# Tuning a minibinder against a Cellulomonas SCP2 domain protein

A single histidine sat on one of the target's helices, at a site otherwise made of charged side chains and a small hydrophobic patch. The target was an SCP2 domain-containing protein from an unclassified Cellulomonas, possibly just one domain of it, and its partner was a helical minibinder of 73 residues.

Target sequence: MSVSAVGTRGWAARPWQSKASVSVQSSRLTAARMVELAVEASRHVQDDRGWVAVRDRGAMRVDLRIRDMVRDDGAEVMQFHVEMALGAGRVTARSSVDSFQVKESGLAGLVSAGNKKILGYSAYERYMEVFGALVSADDPAAQVSFTSGK

Starting binder: MRKRPGETEAEFARRILNDPGIYEEIRNNYSFSEAVKLLREEGFRPRAAVIFAQAIKSGSRESKEEFLRDFSR

Co-folded model of the target and the binder:
Amino acid sequence: MSVSAVGTRGWAARPWQSKASVSVQSSRLTAARMVELAVEASRHVQDDRGWVAVRDRGAMRVDLRIRDMVRDDGAEVMQFHVEMALGAGRVTARSSVDSFQVKESGLAGLVSAGNKKILGYSAYERYMEVFGALVSADDPAAQVSFTSGK
Amino acid sequence: MRKRPGETEAEFARRILNDPGIYEEIRNNYSFSEAVKLLREEGFRPRAAVIFAQAIKSGSRESKEEFLRDFSR
């Protein structure tokens, strides 16, 4: 399976936006429930920010993609996943970007690699917020944290 | 705006969506997390508050119609 031309590169060279993630931890929810919530979150991020859809659903992992619905043909601009882990009586879930495309800009040469923007980030950001909020709605004691990648 | 006695959650959501002053205030001047908190305080159940907040922040007519359809199920 091939990855896009701007797929995974060395971590230090990646734009900050491509390092962003949400992490959740719950002692009440199951991995199966976390998978359900990760899938459900995608249904609520289908608008002008981008169209989030599930690519694959496993017992401990959901793979997702984002299409840019404003661009011609609704091109896929990002793939990401949410992966669950069990430990110490708790379930954790963490998002991570797998492939992305950098925004083209006439001023792109003025922006360092880490500060360049990626396509689909607005939808990814909202997805992380919605997923975290759905977890909190199910378990008010769940820990939800966001990493900006900065 | 407050939920009325006897009003269902879906009826209240429709009143908010049809009040441009309230709808636009939430959409334009609240972050997503602030909107969730506000809707919880106004009487929406936790999950409904999340879904409705996102419907408002999305802002498209299609998103509002889709929310009302799904919410009424």

Every structure and outcome here was computed, so the verdicts reflect predicted interfaces and not measured affinities.

That histidine, the target's His44, met Ile51 and Gln54 from the binder's fourth helix. The same binder helix laid Pro46 and Val50 on the hydrophobic patch (Val130, Ala133, Leu134 and Ala137), with help from Phe32 on the third helix. At each step, a script made one or more swaps in the baseline, the best design so far.

## Step 1: Q54E

Q54E scored far below the starting design. The binder's Gln54 had packed against the target's His44, Arg126 and Val130, and had hydrogen-bonded to both Arg126 and the His44 backbone. With glutamate, no reliable complex emerged. An acid beside an arginine looks attractive, but glutamate lacks the amide's hydrogen-bond donor, which the backbone contact may have required.

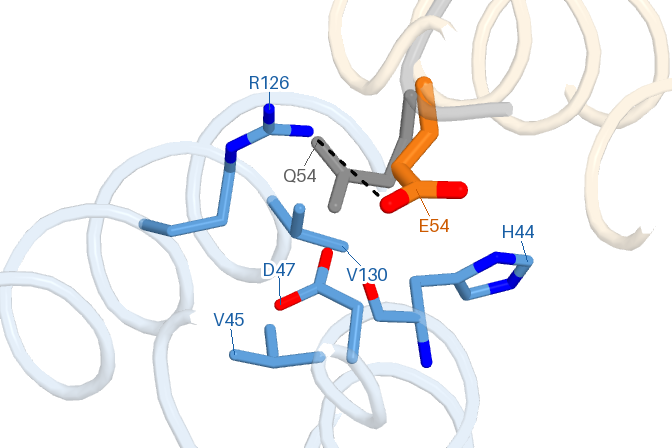
Q54E with the old side chain in gray, the new one in orange, and target residues including His44 and Arg126 in blue. The close-ups each come from a single predicted structure, whose polar contacts are dashed; only those that persist from model to model count as bonds in the text.

## Step 2: F32L/R47K/V50M

Predicted binding was much weaker with F32L/R47K/V50M, and the binder's placement became uncertain. Its Phe32 had rested on the target's Arg126, Glu129, Val130 and Ala133, its Val50 on Ala133 and Leu134, and its Arg47 had formed a salt bridge with Glu40. Each swap kept the chemical class but altered the shape, and any of them could have spoiled the fit.

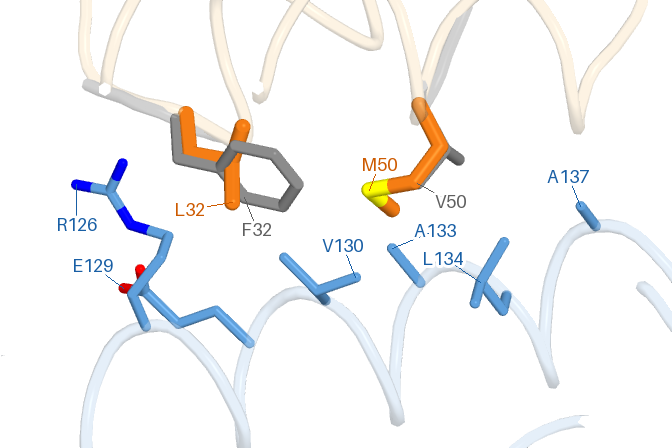
F32L and V50M laid onto the earlier pose, near the target's Val130, Ala133 and Leu134.

## Step 3: F32W

F32W fell far below the baseline. Phenylalanine had spread its ring over the target helix from Arg126 to Ala133, whereas the tryptophan variant found no convincing position. Both residues are aromatic, so the larger double ring probably did not fit the space.

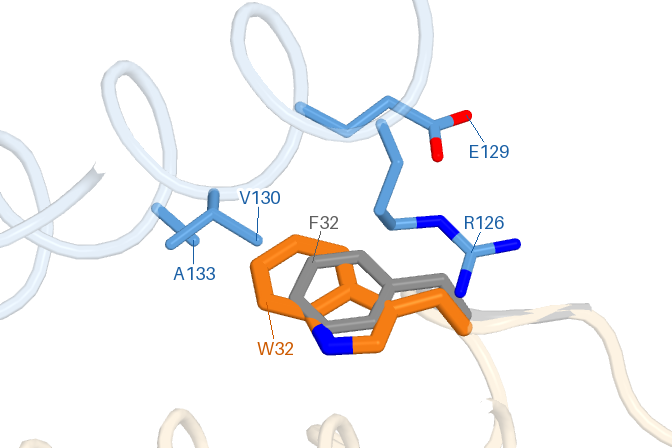
F32W laid onto the earlier pose, beside the target's Arg126, Glu129, Val130 and Ala133.

## Step 4: R47Y/S58Q/D70V

With R47Y/S58Q/D70V, predicted binding weakened sharply. The binder's Ser58 had leaned on the target's Asp47, and its Asp70 had only grazed Arg43. Tyrosine at binder position 47 could not replace the salt bridge to Glu40, a plausible cost, but there was no dependable model of this complex to separate the three effects.

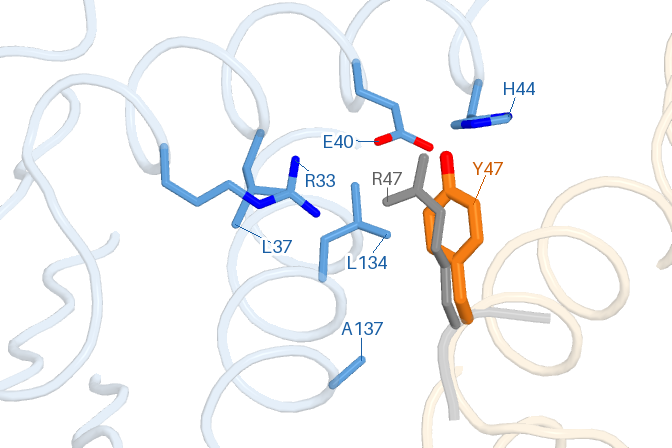
R47Y laid onto the earlier pose, with the target's Arg33, Glu40 and His44 nearby.

## Step 5: V50L

The single swap V50L scored far below the baseline. The binder's Val50 had nestled against the target's Ala133 and Leu134, and with leucine the docking could no longer be trusted. Leucine is just one carbon larger, but it branches farther from the backbone. The helices probably met too closely here for that extra reach.

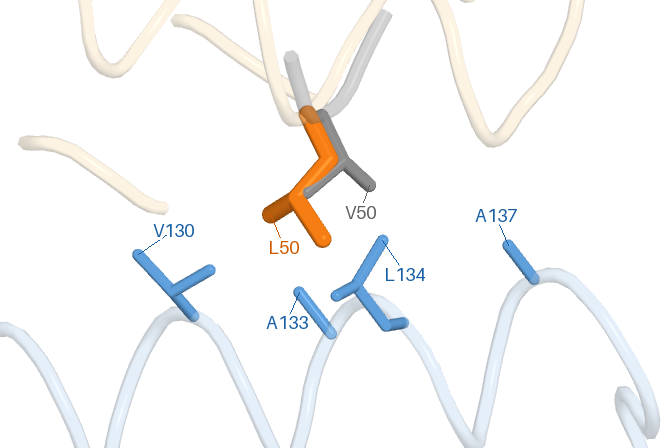
V50L laid onto the earlier pose, facing the target's Val130, Ala133, Leu134 and Ala137.

## Step 6: F32H/V50T

F32H/V50T made predicted binding much weaker and left the pose unresolved. Histidine kept a ring and threonine kept valine's outline, but both brought polar atoms to the target's Val130, Ala133 and Leu134. Burying such atoms without hydrogen-bond partners is costly, which may explain the result, though neither swap was tried alone.

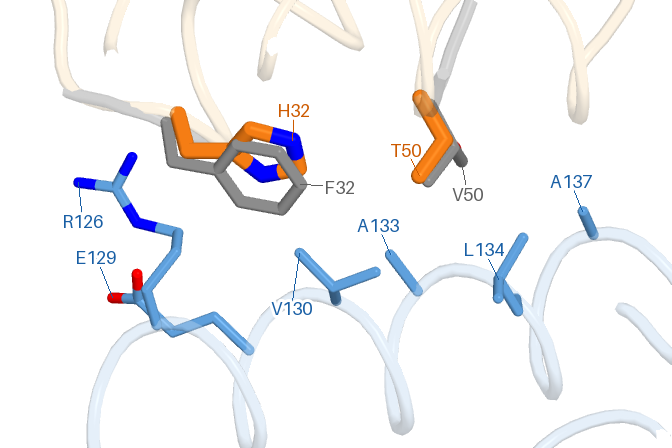
F32H and V50T laid onto the earlier pose, over the target's Val130, Ala133 and Leu134.

## Step 7: F32D/R47W/S58H

F32D/R47W/S58H landed well below the baseline, with no credible binding arrangement. Aspartate replaced a hydrophobic ring with a negative charge near the target's Glu129. Tryptophan gave up the salt bridge to Glu40, and histidine added bulk where serine had touched the target's Asp47. All three were possible liabilities.

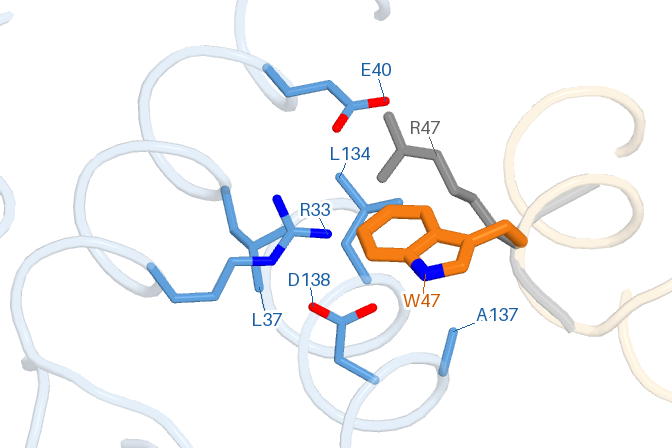
R47W laid onto the earlier pose, among the target's Arg33, Leu37, Glu40 and Leu134.

## Step 8: A53G/E62K

Predicted binding was stronger with A53G/E62K, and this design became the baseline. Binder position 53 made no lasting target contact as either alanine or glycine. On the fifth helix, Glu62 had made none either, while Lys62 just brushed the target's Trp51. Lysine can lie favorably along an aromatic ring, but so faint a contact explained little, and either swap may have been responsible.

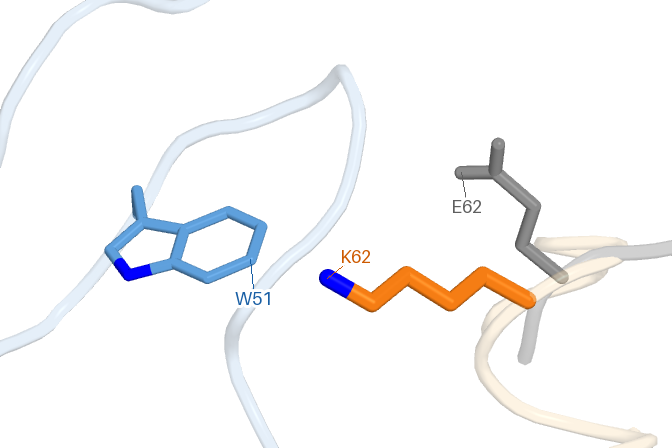
E62K beside the target's Trp51.

## Step 9: I51H

I51H scored far below the new baseline. The binder's Ile51 had packed against the target's His44, and the histidine variant could not be placed with confidence. The target's ring seemed to prefer an aliphatic neighbor to a second flat, polar ring.

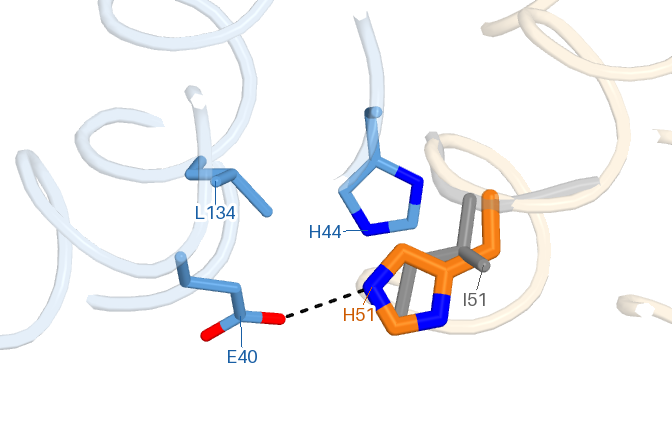
I51H near the target's Glu40, His44 and Leu134.

## Step 10: S63L

S63L strengthened predicted binding and was carried forward. Ser63, on the binder's fifth helix, had no stable contact with the target, but leucine reached His44 and packed against it. The binder's Lys62 also settled onto the target's Trp51. The likely benefit was a second hydrophobic partner for the histidine, added without replacing any existing contact residue.

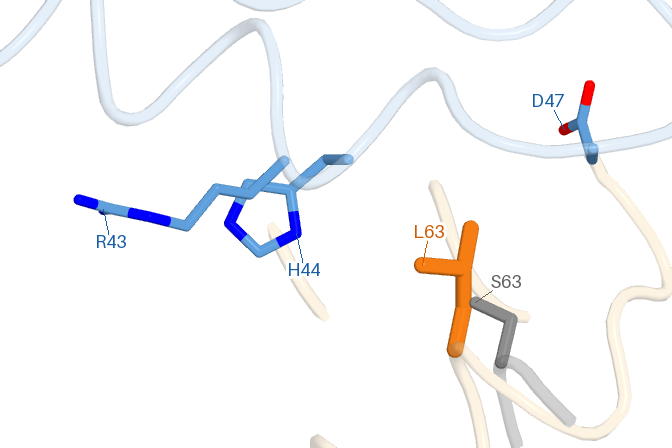
S63L with the target's Arg43, His44 and Asp47.

## Step 11: P46M/Q54Y/L63Y

P46M/Q54Y/L63Y scored far below the baseline, and its orientation on the target was unclear. The binder's Pro46 had rested on the target's Ala137, while Gln54 and Leu63 had both touched His44. All three replacements were larger, so crowding was a reasonable suspect. Tyrosine at position 54 also removed the amide that had made the hydrogen bonds.

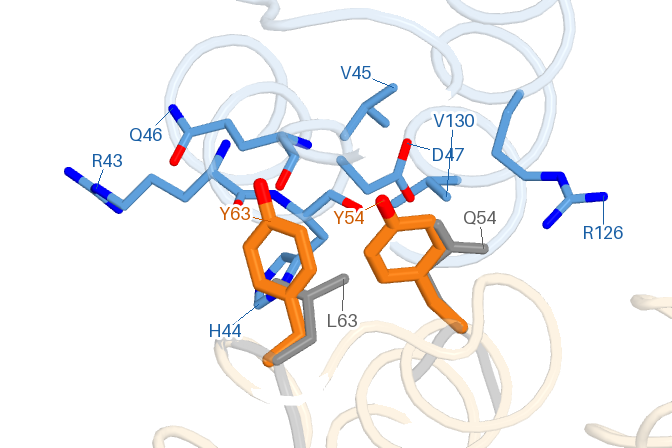
Q54Y and L63Y laid onto the earlier pose, around the target's His44, Asp47 and Arg126.

## Step 12: P20E/Q54N

P20E/Q54N left predicted binding essentially unchanged, so the baseline stayed. Binder position 20, on the second helix, had no steady target contact before or after. Asn54 kept the hydrogen bonds to the target's His44 backbone and Arg126, and still packed on Val130. It gave up packing against His44 and Arg126, and the binder's Phe32 also lost touch with Arg126. Set beside Q54E, this suggested that the amide mattered more than the side chain's length.

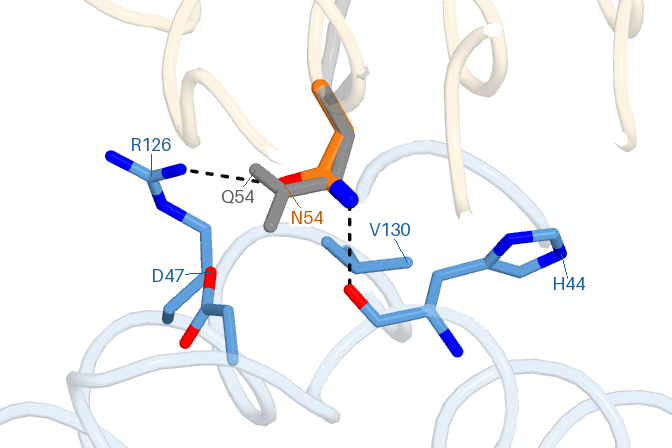
Q54N among the target's His44, Asp47, Arg126 and Val130.

## Step 13: F32L/V50A/K62R

Predicted binding was far weaker for F32L/V50A/K62R, which yielded no trustworthy pose. Leucine and alanine both offered less surface to the target's hydrophobic patch and may have left gaps. Arginine replaced the binder's Lys62, which in the baseline had packed on the target's Trp51 and hydrogen-bonded to Gln46. The blame could not be divided among them.

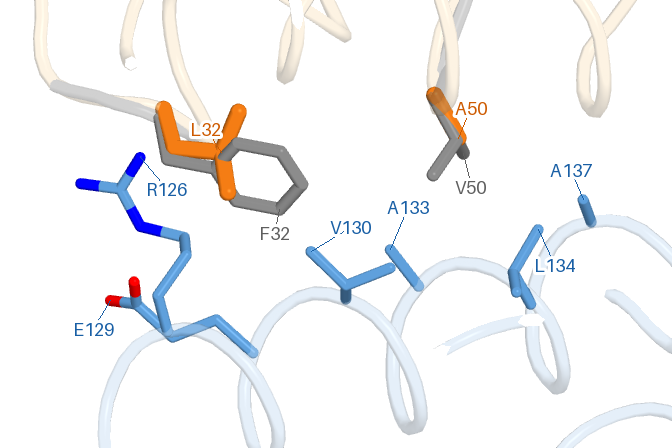
F32L and V50A laid onto the earlier pose, against the target's Val130, Ala133 and Leu134.

## Step 14: K57N

K57N scored far below the baseline. Lys57, on the binder's fourth helix, had only skimmed the target's Arg126, while asparagine formed a hydrogen bond with it. The binder's Phe32 lost its packing on Arg126, but that had also happened in step 12 without an overall penalty. The contacts did not explain the drop, and a new hydrogen bond was evidently no guarantee of improvement.

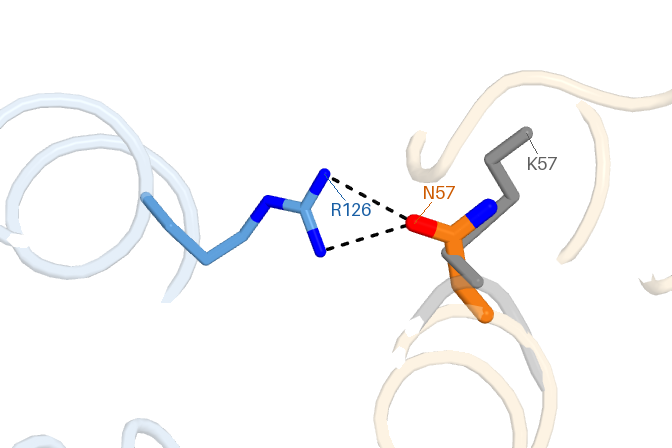
K57N next to the target's Arg126.

## Step 15: R47A/I51V/L63R

With R47A/I51V/L63R, predicted binding became much weaker and no well-defined complex remained. Alanine could not form a salt bridge with the target's Glu40. The other swaps altered both aliphatic partners of the target's His44, shortening one and putting a charge on the other. Any of these changes could have contributed.

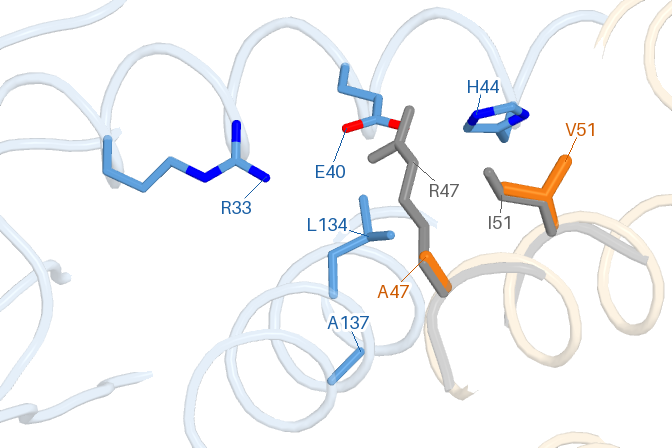
R47A and I51V laid onto the earlier pose, opposite the target's Glu40, His44 and Leu134.

## Step 16: S60N/K62E/L63N

S60N/K62E/L63N scored below the baseline. Ser60, in a binder loop, had lightly touched the target's Gln46 and Asp47. Lys62 had engaged Gln46 and Trp51, and Leu63 had packed on His44. None of the replacements held a target contact. The decline fitted the idea that this edge of the binder added useful grip, as step 10 had suggested.

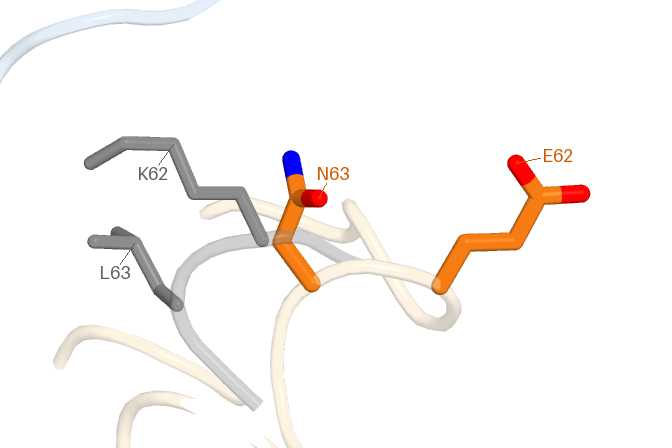
K62E and L63N with the old binder laid onto the new pose, where no target residue is close enough to be drawn.

## Step 17: E25D/E42R/Q54N

E25D/E42R/Q54N gave stronger predicted binding and took over as the baseline. Binder positions 25 and 42, on the second and third helices, made no persistent target contact in either form. Asn54 again bonded to the target's His44 backbone and Arg126 and packed on Val130. Since Q54N had brought no net gain alongside P20E, it could not simply be credited here. The other swaps may have acted through the binder's fold or charge, but the contacts left the cause open.

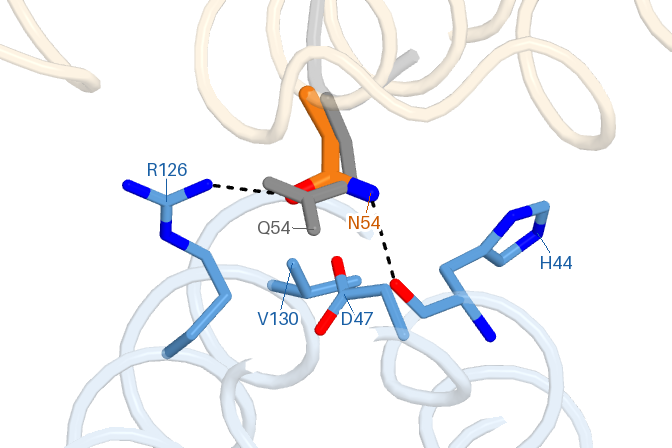
Q54N with the target's His44, Asp47, Arg126 and Val130.

## Step 18: P46V/R47E

P46V/R47E dropped far below the baseline, without a reliable docking position. Valine replaced the proline that had packed on the target's Ala137. The binder's Arg47 had paired with the target's Glu40 while sitting close to the like-charged Arg33. Glutamate might have suited Arg33, but it would have faced another acid in Glu40. That repulsion was a plausible cause, as was the loss of the rigid proline.

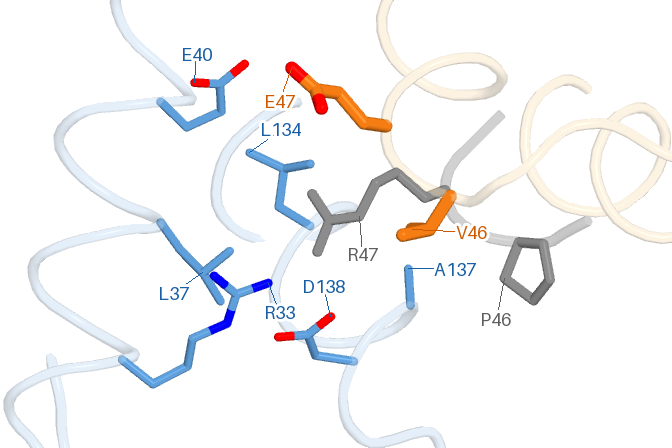
R47E and P46V near the target's Arg33, Glu40 and Ala137.

## The best design

The design from step 17 was the best overall. It carried E25D/E42R/A53G/Q54N/E62K/S63L, scored far above the start, and had a confidently predicted interface.

Final binder: MRKRPGETEAEFARRILNDPGIYEDIRNNYSFSEAVKLLRERGFRPRAAVIFGNAIKSGSRKLKEEFLRDFSR

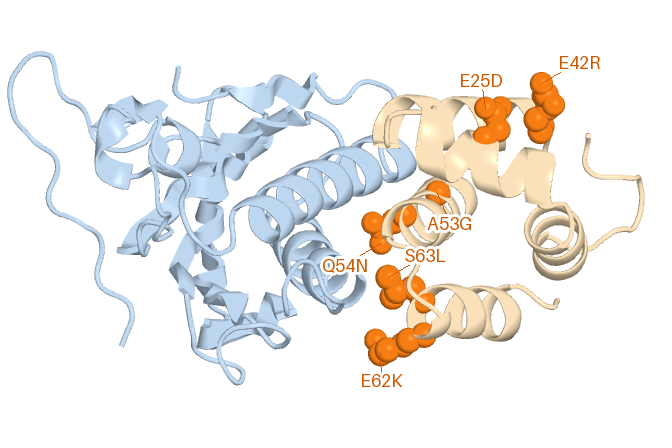
The final complex, with the target in pale blue, the binder in pale orange, and side chains that differ from the start as orange spheres.

## What this target wants from a binder

The predictions favored closely fitted hydrophobic side chains on the target's helix from Glu129 to Ala137. The binder's Phe32 covered Glu129, Val130 and Ala133, its Val50 met Ala133 and Leu134, and its Pro46 met Ala137. Even modest enlargement at position 32 or 50 was heavily penalized. Smaller or more polar residues there also fared badly, although they were tested only in combinations.

Around the target's His44, the models favored aliphatic packing from the binder's Ile51 and Leu63, with S63L the only gain traced to a single swap. Binder position 54 did best with a neutral amide, glutamine or asparagine, linking the His44 backbone to Arg126. The binder's Arg47 supplied the salt bridge to Glu40, and every design without it scored far lower, though it was never swapped alone. Lys62 was in the best design too, but was not among its main contacts.

The clearest things to avoid, on these predictions, were tryptophan at binder position 32, leucine at 50, histidine at 51, glutamate at 54 and asparagine at 57. The favored approach was to preserve the shape and chemistry of the core and add hydrophobic contact at its edge, beside the target's histidine.